# Reading an antibody interface on a WGR domain-containing protein

The surface covered by this antibody consisted of a helix, a neighbouring strand and nearby loops, with hydrophobic and aromatic side chains bordered by charged ones. It belonged to a WGR domain-containing protein from Micromonosporaceae, of which the sequence here may be a single domain. All structures and binding effects below were computed, and none was measured.

Target: MGRVEHWFNRSYRAGRRDVYLLRTPTGWQVVGREGGSGGREVTYYFDDEAEARRMVQAMKDAVPAHLGNWALMPQPPGR

Starting Fv: VH: EVQLLESGGGLVQPGGSLRLSCAASGFTLSSKSMSWVRQAPGKGLEWVSAIRGSAGSTYYADSVKGRFTISRDNSKNTLYLQMNSLRAEDTAVYYCAKQSFVLDYWGQGTLVTVSS VL: DIQMTQSPSSLSASVGDRVTITCRASQSIQFLLNWYQQKPGKAPKLLIYAASKLESGVPSRFSGSGSGTDFTLTISSLQPEDFATYYCQQFDGQFIFTFGQGTKVEIK

Co-folded model of the target and the binder:
Amino acid sequence: MGRVEHWFNRSYRAGRRDVYLLRTPTGWQVVGREGGSGGREVTYYFDDEAEARRMVQAMKDAVPAHLGNWALMPQPPGR
Amino acid sequence: EVQLLESGGGLVQPGGSLRLSCAASGFTLSSKSMSWVRQAPGKGLEWVSAIRGSAGSTYYADSVKGRFTISRDNSKNTLYLQMNSLRAEDTAVYYCAKQSFVLDYWGQGTLVTVSS
Amino acid sequence: DIQMTQSPSSLSASVGDRVTITCRASQSIQFLLNWYQQKPGKAPKLLIYAASKLESGVPSRFSGSGSGTDFTLTISSLQPEDFATYYCQQFDGQFIFTFGQGTKVEIK
């Protein structure tokens, strides 16, 4: 029930892309966001981590080359 | 190695019922989504139904909704398709497949013929 | 439901020809289109996934392109073993799939 990974393509405004990998009670989700906060989102559901990670890579690979400068974002600080 | 083996096809009259089986080996069926895809003779592929591995949610094409039921028996590692109120247009080879965002493993198919 | 329309329904080509098959979705499916090959009497085989990614063991003469609503499968140099029917299939983020009607490729 939470974010496992967050990828950010280090582009801003309309060029911004984010990919999130989330664990849920029934499996996994991958969320792609275009354009940052309030931007268009798409969500895919998977039963296992391996297939979800295959989708993460497919989303990252689907952007134009000049938008493919991906970074793995740090997780929020724990307590 | 992933293997899928369908069985239970045959000749049935309109309005009849039939249950198809798909025995899976090389993976735990309850952990993977599975689907049925059919192909009428000389026609294209039609996705019929799916069941999610961990969640157990089921999905159906409009053409079969209310008549077909997908299920599984995890102790036998076997997927089922219960087909009720069969019609002539349900005549097809029925494949089971392992489903993610692709259909990467398919069985050999089993023929269902609905005819008087 | 999203409808998938393939073109052409069939084609004939010679060994060595470049063959192009198109698939159009009734609404945007981004990059989530897969291509399958089916030979007579056999189950379909995955060729291309996520519009352009080649499945393991598939010859490099097969390629895919497109996004949104318009997608293309290309065979750069047709071989005798490529006689088959080709299907596109969409996955729009849910567990419901839709196939195109198929394109039969005949070798002359």

Binder residues are marked HC (heavy chain) or LC (light chain), and unmarked residues belong to the target. Numbering runs sequentially along each chain, without an antibody numbering scheme.

At the start, the HC met the loop residues T26, D47 and D48 and reached the helix at E51, R54 and M55. The LC lay along the helix from R54 to A62 and against Y44 and Y45 on the strand. Each variant was made from, and compared with, the best design so far, called the template.

## HC S33V + LC L32Y

With HC S33V + LC L32Y, predicted binding came out weaker than for the template. HC S33 had hydrogen-bonded to D47, and LC L32 had packed against Y44 and M55. Valine lacks serine's hydroxyl, and tyrosine may have been too bulky for the leucine's space. The variant could not be placed reliably on the target, so either replacement could have been responsible.

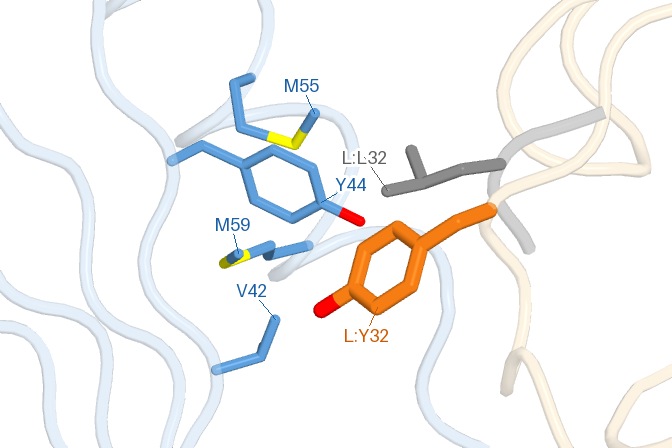
LC L32Y beside Y44 and M55, with the old side chain gray, the new one orange and target residues blue. Here and below, any dashes link polar atoms that lie close in one sampled model; the discussion ignores those that don't recur across predictions.

## HC G53A + LC Y49D

For HC G53A + LC Y49D, the model expected binding to fall sharply. The backbone of HC G53 had hydrogen-bonded to D47, while the framework residue LC Y49 had rested against R54. An added methyl group can disturb a tight glycine turn, and aspartate, although opposite in charge to arginine, offers no broad ring to lie against. No trustworthy pose emerged to test either idea.

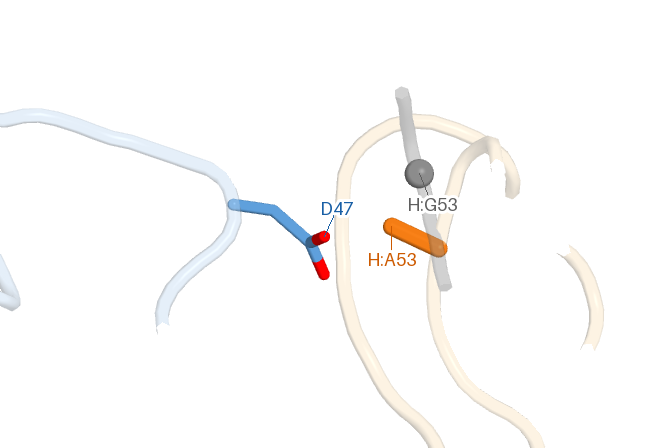
HC G53A near D47.

## HC S100D

Variant HC S100D had lower predicted affinity than the template. The serine had touched E51 and hydrogen-bonded to it. The new pose was uncertain, but placing one carboxylate beside another plausibly turned a favorable contact into repulsion.

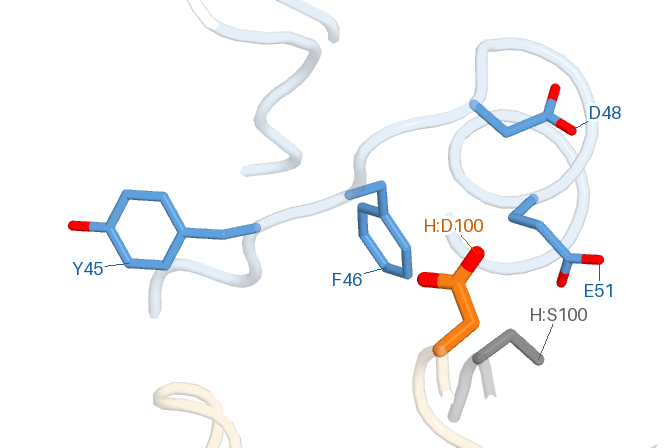
HC S100D with Y45, F46, D48 and E51.

## LC A50W + LC E55K

I read LC A50W + LC E55K as a loss for predicted binding. LC A50 had only grazed A58, and LC E55 had formed a salt bridge with R54. Tryptophan might have crowded the helix, and lysine would have faced a like charge. Without a dependable structure, both remained conjectures.

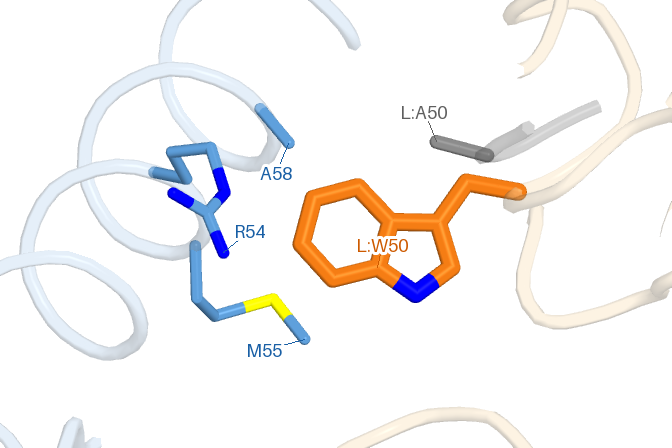
LC A50W with R54, M55 and A58.

## HC F101N + LC K53R

With HC F101N + LC K53R, modelled binding came out far weaker. HC F101 had packed against R54 and M55, and LC K53 had touched A58 while pairing with D61. Arginine preserved the charge, whereas asparagine put a small polar group at a hydrophobic contact. That made HC F101N the likelier cause, although the pair was not separated and its pose was unresolved.

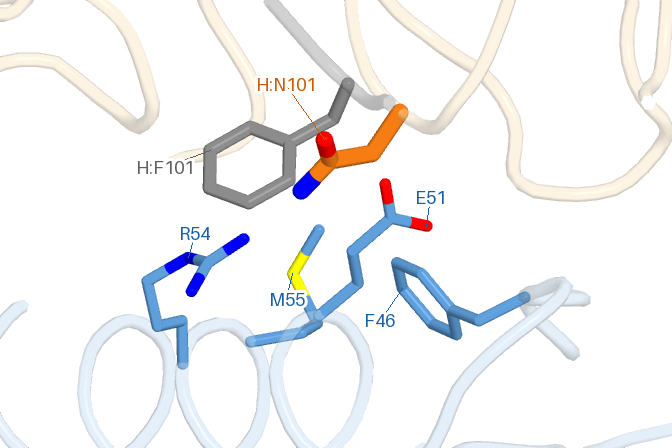
HC F101N with F46, E51, R54 and M55.

## HC D104S

For HC D104S, the model expected binding to hold. The aspartate had only brushed R54, and the serine made no lasting contact. LC K53 also slipped off A58. An acid so loosely associated with the arginine apparently contributed little, and the template was kept.

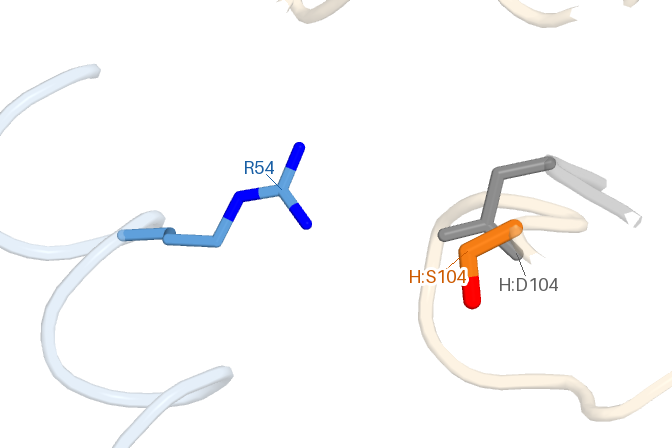
HC D104S near R54.

## HC K32R

Variant HC K32R was similar to the template in predicted affinity. Arginine formed the same salt bridge with D48 as lysine had, suggesting that either positive side chain could serve. LC K53 again left A58 at no evident cost. The replacement was not carried forward.

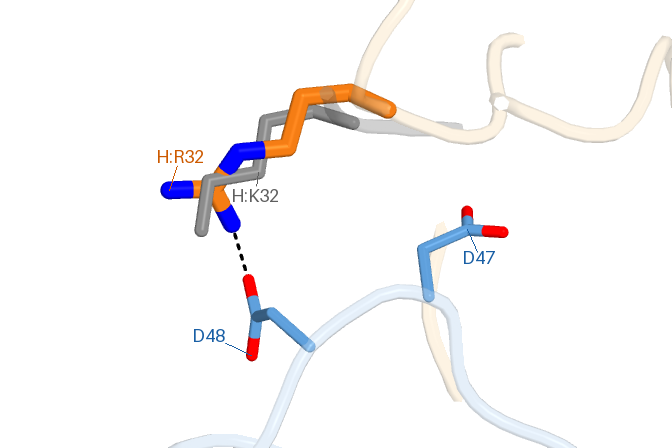
HC K32R beside D47 and D48.

## LC L32P + LC Y49F

As I read the prediction, LC L32P + LC Y49F cost binding. Proline kept the leucine's contact with M55 but lost Y44, and phenylalanine scarcely reached R54, where tyrosine had packed.

The changes spread further. LC F31 left A58 and A62 and met Y44, LC S28 gained a backbone hydrogen bond to R40, and HC S100 lost its hydrogen bond to E51. The binder seemed to have loosened its hold on the helix, though neither replacement could be singled out.

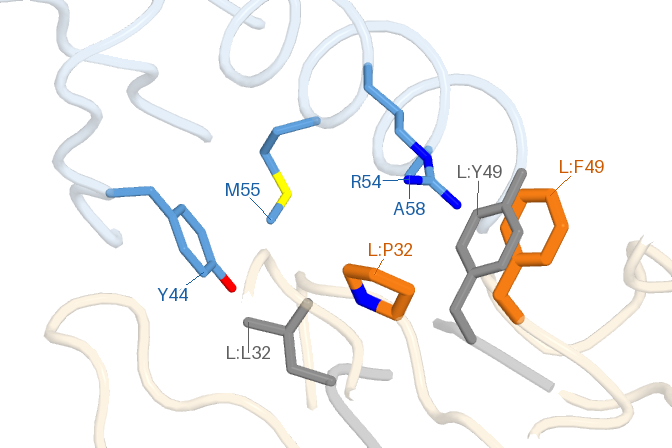
LC L32P + LC Y49F with Y44, R54, M55 and A58.

## LC D92F

With LC D92F, predicted binding came out stronger, and this variant became the template. The aspartate had hardly touched Y44, whereas the phenylalanine made a backbone hydrogen bond to it. LC Q94 gained packing on Y44, LC F91 on M55, and HC S54 on T26.

A phenyl ring cannot supply a conventional hydrogen bond, so its benefit was probably indirect. Exchanging the acid for a hydrophobic residue may have settled the third LC loop against the strand.

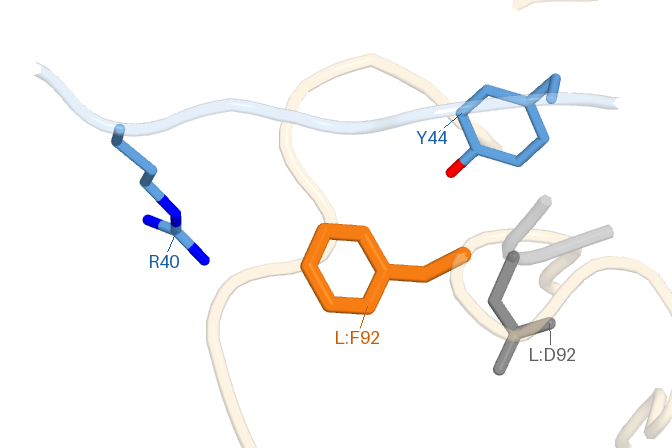
LC D92F with R40 and Y44.

## HC S54R + LC Q30D

For HC S54R + LC Q30D, the model expected binding to rise, and both replacements entered the template. HC R54 packed against T26, as the serine had. LC Q30 had only skimmed R40 and V42, but LC D30 formed a salt bridge with R40, and LC F31 gained packing on M55. The new charge pair offered the clearest explanation, although neither replacement was tested alone.

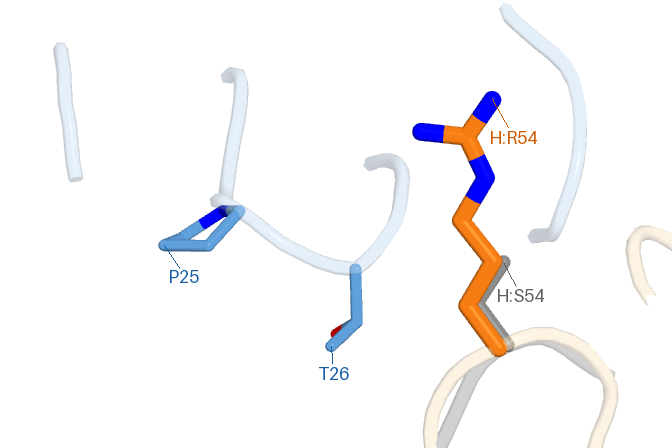
HC S54R beside P25 and T26.

## HC R54L + LC F95Q

Variant HC R54L + LC F95Q showed lower predicted affinity. Leucine barely reached T26, and glutamine gave up the phenylalanine's contact with Y45. HC K32 gained packing on D47, but the LC D30 salt bridge to R40, the LC F92 hydrogen bond to Y44 and the LC K53 contact with A58 all disappeared. The cost may therefore have come from a wider shift, caused by either replacement or both.

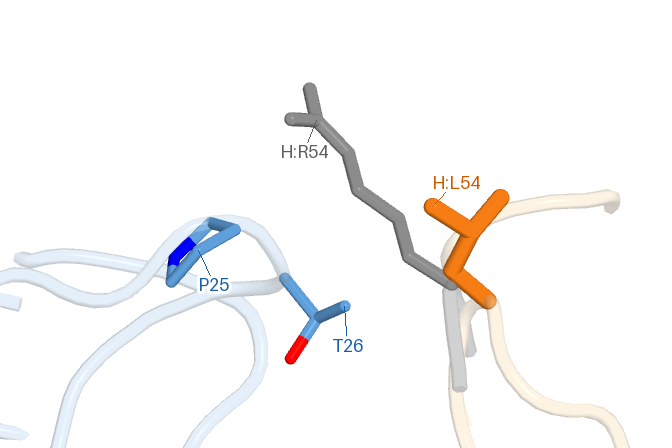
HC R54L beside P25 and T26.

## LC Q94V

To my eye, LC Q94V was a setback for computed binding. In the template, the glutamine packed against Y44 and Y45 and hydrogen-bonded to the Y45 backbone. Valine, shorter and lacking an amide, held none of these contacts, and LC F92 lost its hydrogen bond to Y44 as well. The two positions appeared to grip the strand together.

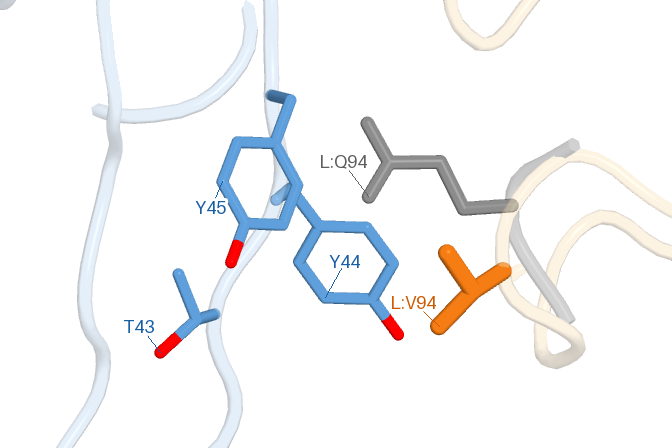
LC Q94V with T43, Y44 and Y45.

## HC S100D in the updated template

With HC S100D in this background, modelled binding came out weaker. The aspartate packed against E51 as the serine had, bringing two negative charges close together. A salt bridge from HC K98 to E51, present in the template, was also lost. This supported the repulsion inferred earlier and showed how an added acid might disrupt a neighbour's charge pair.

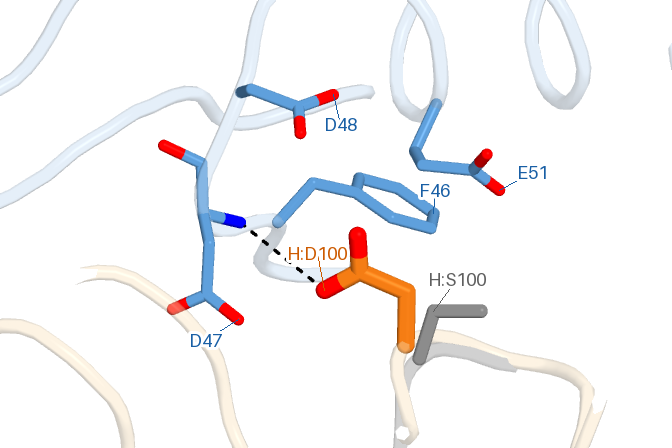
HC S100D with F46, D47, D48 and E51.

## HC F101L

For HC F101L, the model expected binding to rise, and leucine was carried forward. It packed against F46, R54 and M55, just as the phenylalanine had, so the contacts alone did not explain the gain. A smaller, more flexible hydrophobic side chain may have fitted better. Unlike the asparagine tried earlier, it kept the site nonpolar.

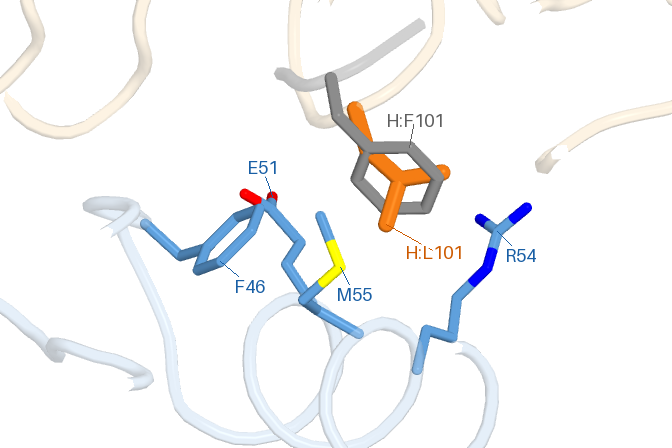
HC F101L with F46, E51, R54 and M55.

## LC F31V

Variant LC F31V fell below the template in predicted affinity. The phenylalanine had spanned M55, A58, M59 and A62, while valine reached only A62. LC F95 also lost contact with Y45. The small alanine side chains leave a broad, shallow patch on the helix, which valine was probably too short to cover.

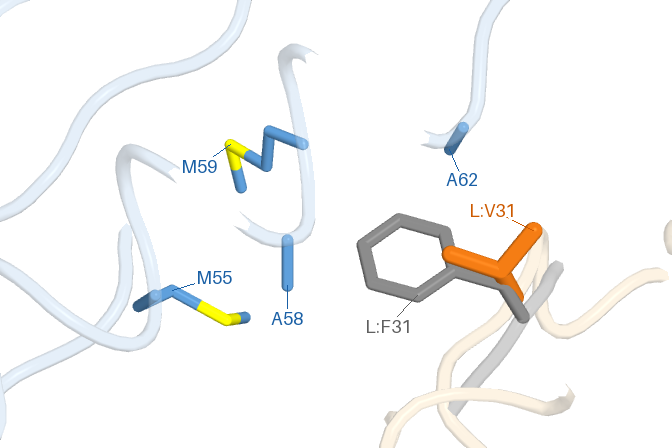
LC F31V with M55, A58, M59 and A62.

## LC G93R + LC F97L

I took LC G93R + LC F97L as a gain for predicted binding, and both replacements joined the template. Neither position touched the target consistently, before or after. Elsewhere, LC K53 gained packing on D61 and LC F95 left Y45. These contacts did not account for the result, which might have reflected a change in loop shape from either replacement.

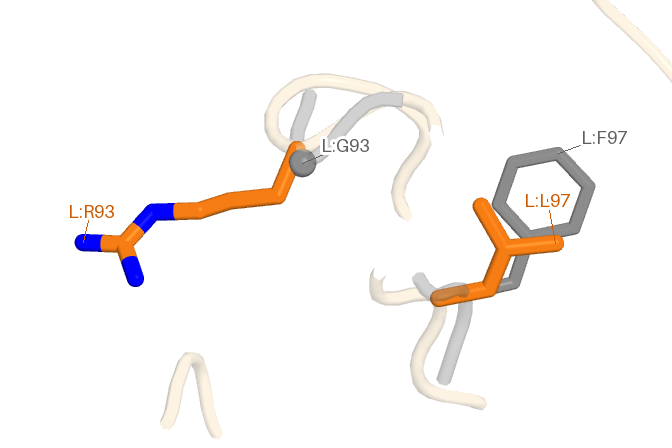
LC G93R + LC F97L, with no target residue close enough to be drawn.

## LC I96L

With LC I96L, predicted binding came out about equal to the template, which was retained. Neither isomer made a steady contact with the target, so moving the side chain's branch point presumably mattered little.

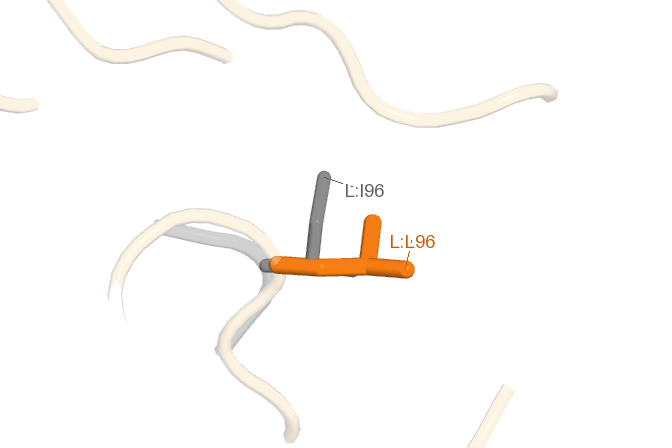
LC I96L, with no target residue near enough to be shown.

## The resulting design

The best design carried HC S54R + HC F101L + LC Q30D + LC D92F + LC G93R + LC F97L. Its predicted binding was far stronger than that of the starting Fv, and its interface was modelled with confidence.

Final Fv: VH: EVQLLESGGGLVQPGGSLRLSCAASGFTLSSKSMSWVRQAPGKGLEWVSAIRGRAGSTYYADSVKGRFTISRDNSKNTLYLQMNSLRAEDTAVYYCAKQSLVLDYWGQGTLVTVSS VL: DIQMTQSPSSLSASVGDRVTITCRASQSIDFLLNWYQQKPGKAPKLLIYAASKLESGVPSRFSGSGSGTDFTLTISSLQPEDFATYYCQQFFRQFILTFGQGTKVEIK

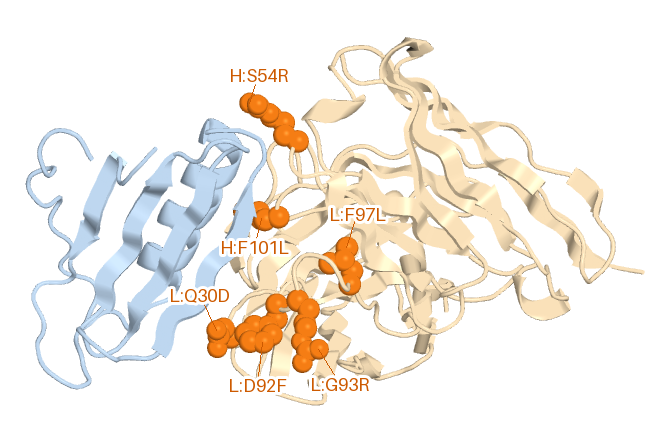
The whole final complex, with the target pale blue, the binder pale orange and side chains that differ from the start as orange spheres.

## What this target wants from a binder

On the helix, the predictions favored hydrophobic side chains sized to their sites: a large ring at LC 31 across M55, A58, M59 and A62, and leucine at HC 101 against F46, R54 and M55. LC L32, LC F91 and LC Y49 completed this packing.

On the strand, they favored phenylalanine over aspartate at LC 92, with its backbone bond to Y44, and a long, polar glutamine at LC 94 reaching the Y45 backbone. In the loops, HC S33 hydrogen-bonded to D47, while HC R54 and HC A55 rested on T26.

Around this core, the preferred design matched charges: lysine or arginine at HC 32 for D48, HC K98 for E51, LC K53 for D61, LC D30 for R40 and LC E55 for R54. Most of these pairs were not tested individually.

The predictions argued most directly against an acid at HC 100 and against shortening LC F31 or LC Q94 to valine. Paired replacements also counselled caution, less certainly, about a polar residue at HC 101, a positive charge at LC 55, and changes to HC S33, HC G53, LC L32 or LC Y49.